# Editing a minibinder against ribosome hibernation promoting factor

The surface this binder covered on ribosome hibernation promoting factor from Chloroflexota included exposed strand edges, hydrophobic patches beside them, and a helix rich in arginine and lysine.

Target sequence: MTAEVKIFSRDLEVTDRINEYVFKKVSKLDRYLEDINEVRVDLASTNARSAKERAVAQITARGKGFILRSEERDEDIFGAVNLALETIKRRIKRYKGKRNERWKKDRDVEIVETFEDEDEEEPVIVRRKEFKLTPMDEWEAIEQMELLGHNSFFVFFNIQAQMINVLYKRHDGTYGLIEPEI

Starting binder, 71 residues: GLLLEFEDENLSFEEKLEELALFLFKNGFIKPGKDHIFKYEDEDGEEVRYQLTVEYDEEDDEYFAIAIRLN

Co-folded model of the target and the binder:
């Protein structure tokens, strides 16, 4: 499926020249990553003190199971777009590298015969800073979140799980829990 | 606990997971460069597993998140 390109703007007139430039450059991103289904480009002009920050370009590339973003600023919008393109290409490369590591791990499960040093597994458990997180159970976390807000994630140390958990509210008013996998 | 509030009401859940990864990194709960697997149950009752990694972009002097769905 060919990637869909959408261009949006704020406080900036998207001329035919800008539109053609962005479309031309962004439509080539699927050559770097074929799985991209949609590319969104957000262009803006701002009142930043520095002239080099008055044009903003944000590129969001989305596909099944991933989203990659870049945001850059420059004195003119074409410069900002160029910088954002360079950044998103680097992030595509990093994503492909991580994906290749995962594919290699899945493949290597069949042939791994060496003893790996798993005794040095660092827990997902945090640095000394964690002393500022009072341990609580899920019921206490729900009570806290009822008091705080609805478009948010609540990060807490779950005393029963002995690890960080993340509580969030679902559309139907129930709660979901994001857990690290050991 | 710590509260991560999302200013943009239109963020997808996947975008929120990327923000979560950066939030956890900034607060010292995860390390950069290491893969961290998180799971949750979606609204249809299906288990979803994501690999979250925070990477350093030397050219931008900036950390960013990579989120990869595993299932």

All structures and effects on binding were computed, not measured. Each variant was compared with the parent sequence, meaning the best design up to that point. Residues belong to the binder unless marked as the target's.

## 1. F64Y/A67V

Both edits fell in strand 4, where F64 lay against target R91 and R94, and A67 grazed target G65 and F66. The pair was predicted to bind better and was carried forward. Y64 kept only target R91, while V67 added faint contacts with target I67 and Y95. Valine may have filled spare room, but neither edit was tested alone.

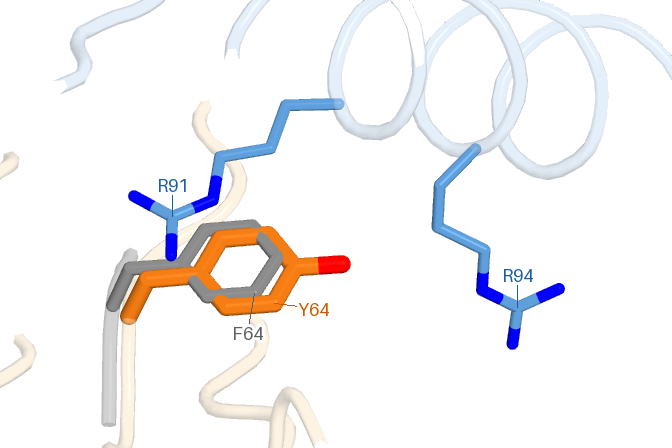
F64Y beside target R91 and R94, with the old side chain gray, the new one orange and target residues blue. In every panel, a dashed line is a polar contact in that particular model; the text counts only contacts that most of the models share.

## 2. I68F

I68, also in strand 4, rested against Y95 and K98 of the target's helix. Phenylalanine here was predicted to stabilize the complex and joined the parent sequence. It kept both contacts and reached target R99, so its greater reach probably covered more of the helix.

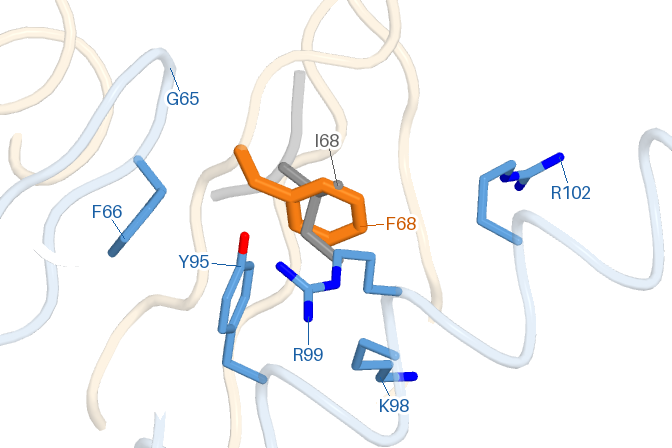
I68F among target F66, Y95, K98, R99 and R102.

## 3. L20F/F68L

L20 in helix 1 touched target F153 and V166, while F68 met target Y95, K98 and R99. Swapping the two side chains left predicted binding about the same, and the parent sequence stayed. F20 kept its partners, and L68 lost target K98 but retained target Y95 and R99. Reach may matter more than aromaticity at 68, although the edits could have offset each other.

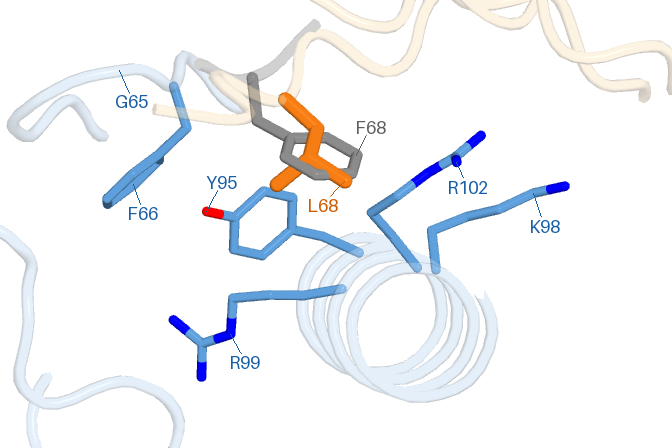
F68L among target F66, Y95, K98, R99 and R102.

## 4. G1I/D42Y

The terminal G1 brushed the target around F154, and D42 in strand 2 made marginal contact with target R170. Enlarging both was computed to be unfavorable, and the variant was dropped. I1 settled against target F154, Y42 remained peripheral, and L24 lost target V155. These contacts did not clearly explain the setback.

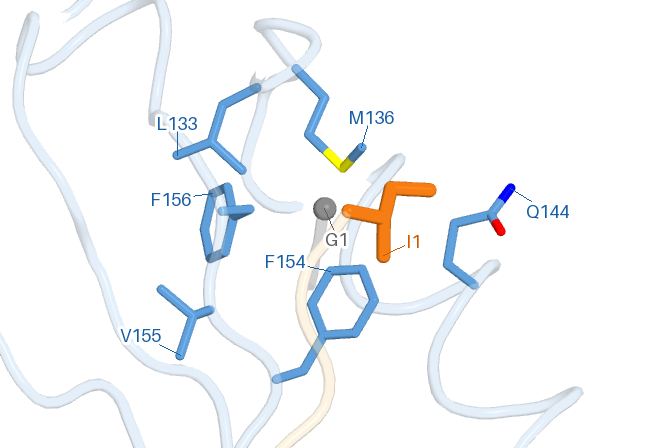
G1I near target L133, M136, F154, V155 and F156.

## 5. L2K/K16V

L2 in strand 1 touched target L133 and paired its backbone with target V155. K16 in helix 1 hydrogen-bonded to target N151 and lay along target F153. Replacing both was predicted to weaken binding greatly, so neither edit was kept.

The binder shifted, neither new residue held a stable contact, and L3 and L4 lost packing. A charge at a hydrophobic site may have disrupted strand 1, though shortening residue 16 could also have been responsible.

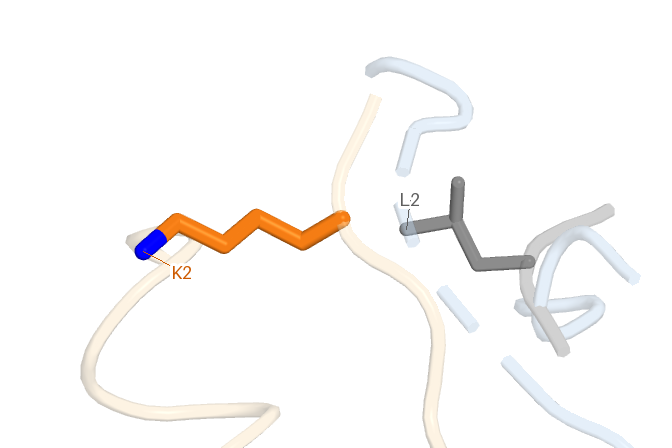
L2K, with the old binder overlaid on the new pose.

## 6. E18M/F38W

E18 in helix 1 formed a salt bridge with target R69, and F38 in strand 2 covered target I178, E179 and P180. The two edits together were expected to enhance affinity and entered the parent sequence.

M18 traded the salt bridge for packing along target I67, L68 and R69. W38 kept the old contacts and extended to target I125 and I164. Both plausibly buried more hydrophobic surface, but their contributions could not be separated.

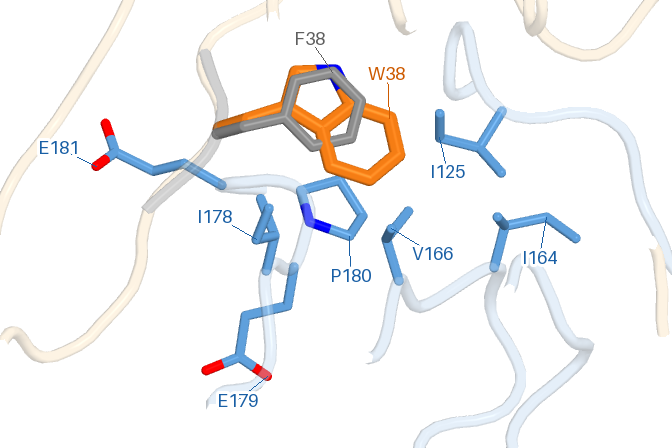
F38W among target I125, I164, I178, E179 and P180.

## 7. F13Y

F13 in helix 1 nestled among target F153, Y168 and I178. Adding a hydroxyl was computed to be roughly neutral and was not adopted. Y13 retained only target Y168, while E14 picked up target F66, perhaps compensating.

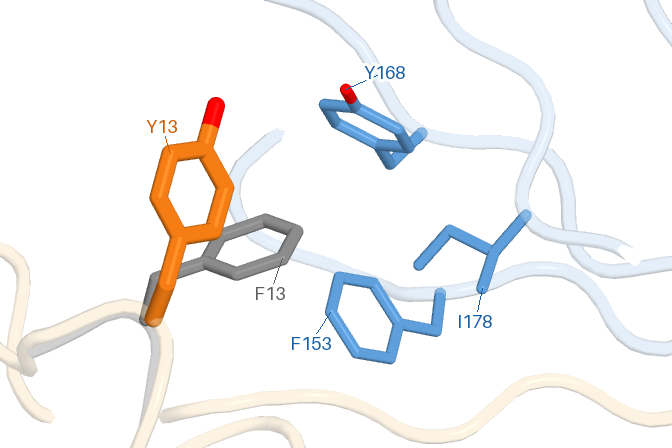
F13Y beside target F153, Y168 and I178.

## 8. F6V/E15I

Loop residue F6 lay across target N151, S152 and F153, and E15 in helix 1 touched target I67 and formed salt bridges with target R62 and R69. The variant was predicted to bind worse and was set aside.

V6 kept backbone pairing with target N151 but packed only against target F153, and I15 kept only target I67. Reduced packing, the lost salt bridges or both were the likely cause.

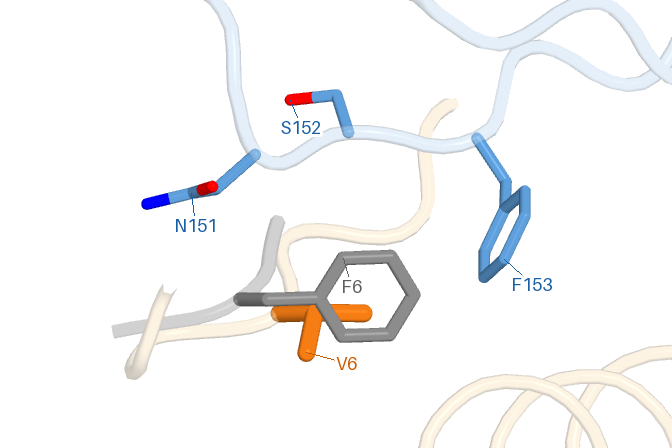
F6V beside target N151, S152 and F153.

## 9. L3M

L3 in strand 1 contacted target L148, S152 and F154. Methionine made little difference to predicted affinity, so leucine stayed. M3 met the same residues, suggesting that either hydrophobic side chain suited the site.

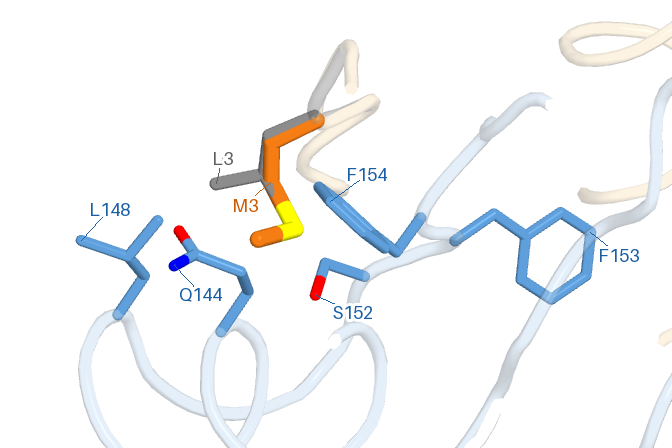
L3M near target L148, S152 and F154.

## 10. L2M

L2 sat against target L133, its backbone bonded to target V155. With methionine, the complex was predicted to be about as stable, and the edit was not retained. Both interactions survived, which fit the idea that this position accepts different nonpolar side chains.

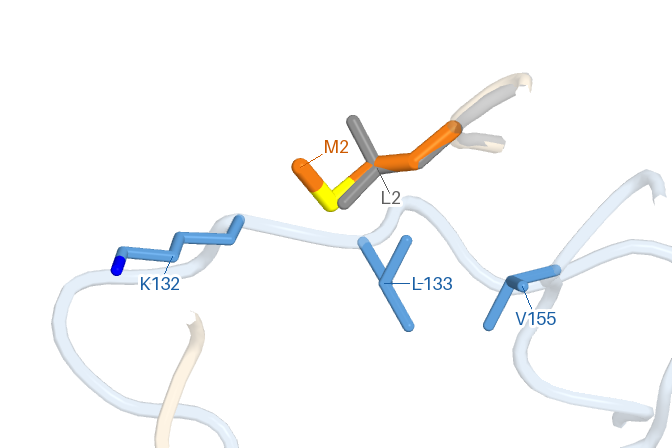
L2M beside target K132, L133 and V155.

## 11. E7Q

E7, in a loop, only skimmed target N151. Removing its charge had no clear effect on computed binding, and the parent sequence stood. Q7 had no lasting target contact, so the position probably contributed little.

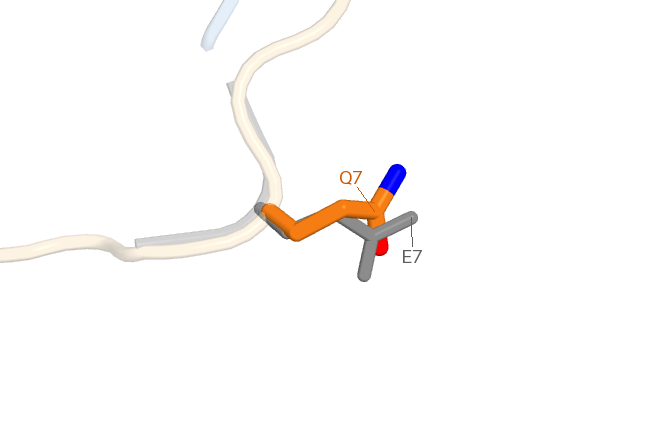
E7Q on the binder.

## 12. F23Y/E59Q

F23 in helix 1 touched target V155, and loop residue E59 formed a salt bridge with target R90. The variant was predicted to bind about equally well and was not taken forward. Y23 kept its contact, and Q59 hydrogen-bonded to target R90, possibly making up for the lost charge pair.

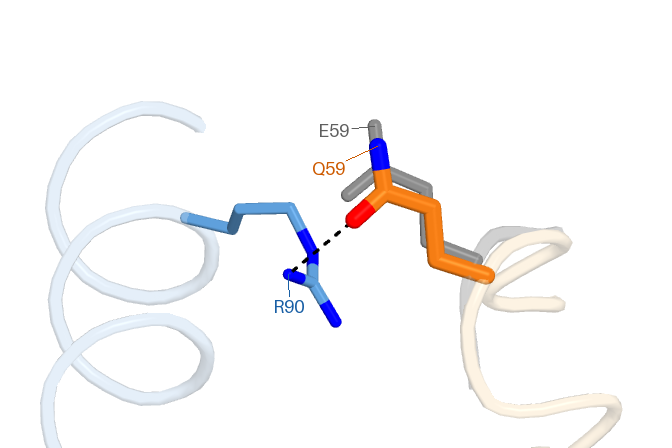
E59Q beside target R90.

## 13. K16M/Y40F

K16 engaged target N151 and F153, while Y40 in strand 2 leaned on target I178. Expected affinity barely moved, leaving the parent sequence in place. M16 lost the hydrogen bond but kept target F153, and F40 added target Y168. A long side chain at 16 may matter more than its charge, unless F40 masked a loss.

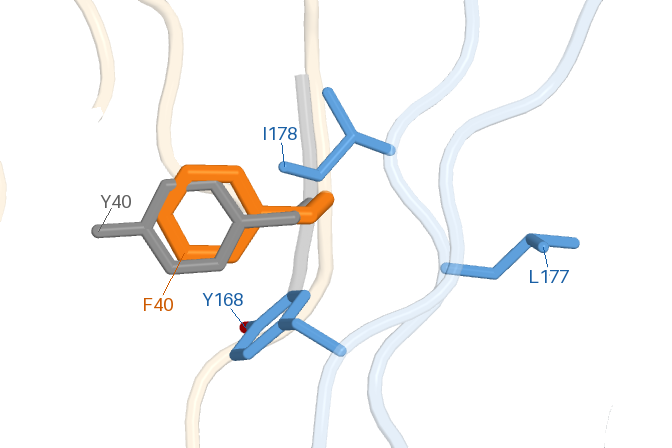
Y40F near target Y168, L177 and I178.

## 14. E43D

Loop residue E43 touched target R170, hydrogen-bonded to the backbone of target H171 and sat against the like-charged target D172. Shortening it was computed to be about neutral, so glutamate remained. D43 exchanged those interactions for a salt bridge with target R170, apparently an even trade.

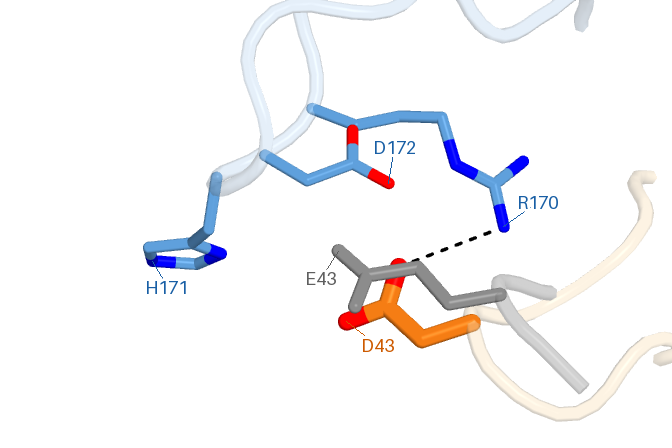
E43D beside target R170, H171 and D172.

## 15. K39T

K39 in strand 2 both paired its backbone with target E179 and rested against it. Threonine was predicted to destabilize the complex severely and was rejected.

The backbone bond survived, but residues 38 and 39 stopped packing against target E179, R49 lost its salt bridge with target E181, and L4 lost target F153. Lysine's length and positive charge probably suited this acidic target strand.

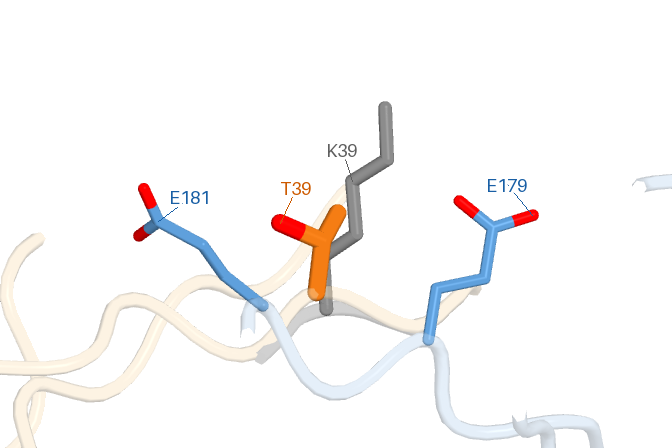
K39T beside target E179 and E181.

## 16. K39Y/E55Y

K39 lay against target E179, and E55 in strand 3 formed salt bridges with target R94 and K98. Tyrosine at both sites was expected to reduce affinity, and the parent sequence was kept.

Y39 spread across target E179, P180 and E181, while Y55 touched target R94 and K98 without the salt bridges. Added packing apparently could not replace complementary charge, though the cost could not be assigned to either edit.

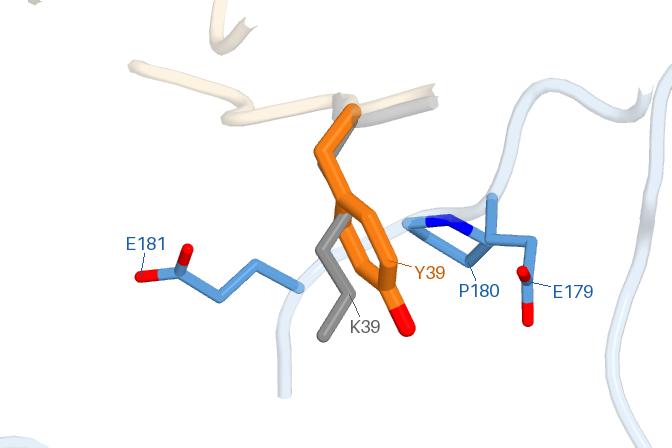
K39Y beside target E179, P180 and E181.

## What the predictions favor

The best design carried E18M/F38W/F64Y/A67V/I68F and was predicted to bind far better than the starting binder, with a confidently modelled interface.

Final sequence: GLLLEFEDENLSFEEKLMELALFLFKNGFIKPGKDHIWKYEDEDGEEVRYQLTVEYDEEDDEYYAIVFRLN

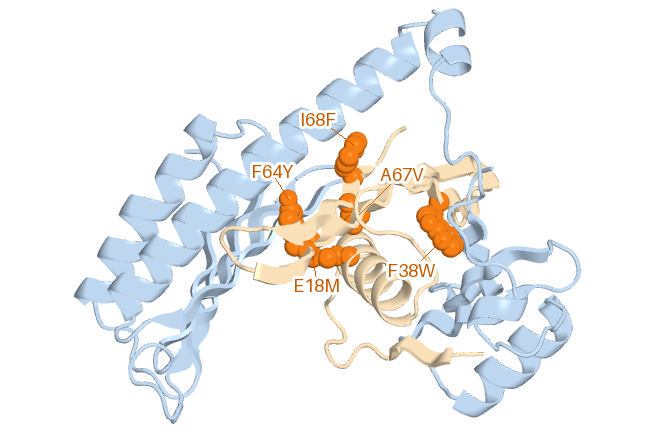
The final complex, with the target pale blue, the binder pale orange and side chains that differ from the start as orange spheres.

The predictions favored backbone pairing with the target through L2, L4, F6, I37, K39 and R69, supported by hydrophobic side chains at 2, 3, 4, 6, 13 and 20 around target L133, L148 and F153. Gains accompanied wider nonpolar coverage: phenylalanine at 68, methionine at 18 together with tryptophan at 38, and valine at 67 together with tyrosine at 64.

They also favored keeping complementary charge, with lysine at 39 beside the target's acidic strand, and acidic residues such as E15 and E55 facing its basic side chains. The clearest thing to avoid was threonine at 39. Paired edits also warned against charging position 2 while shortening 16, shrinking 6 while neutralizing 15, replacing the charges at 39 and 55 with rings, and adding bulk at 1 and 42.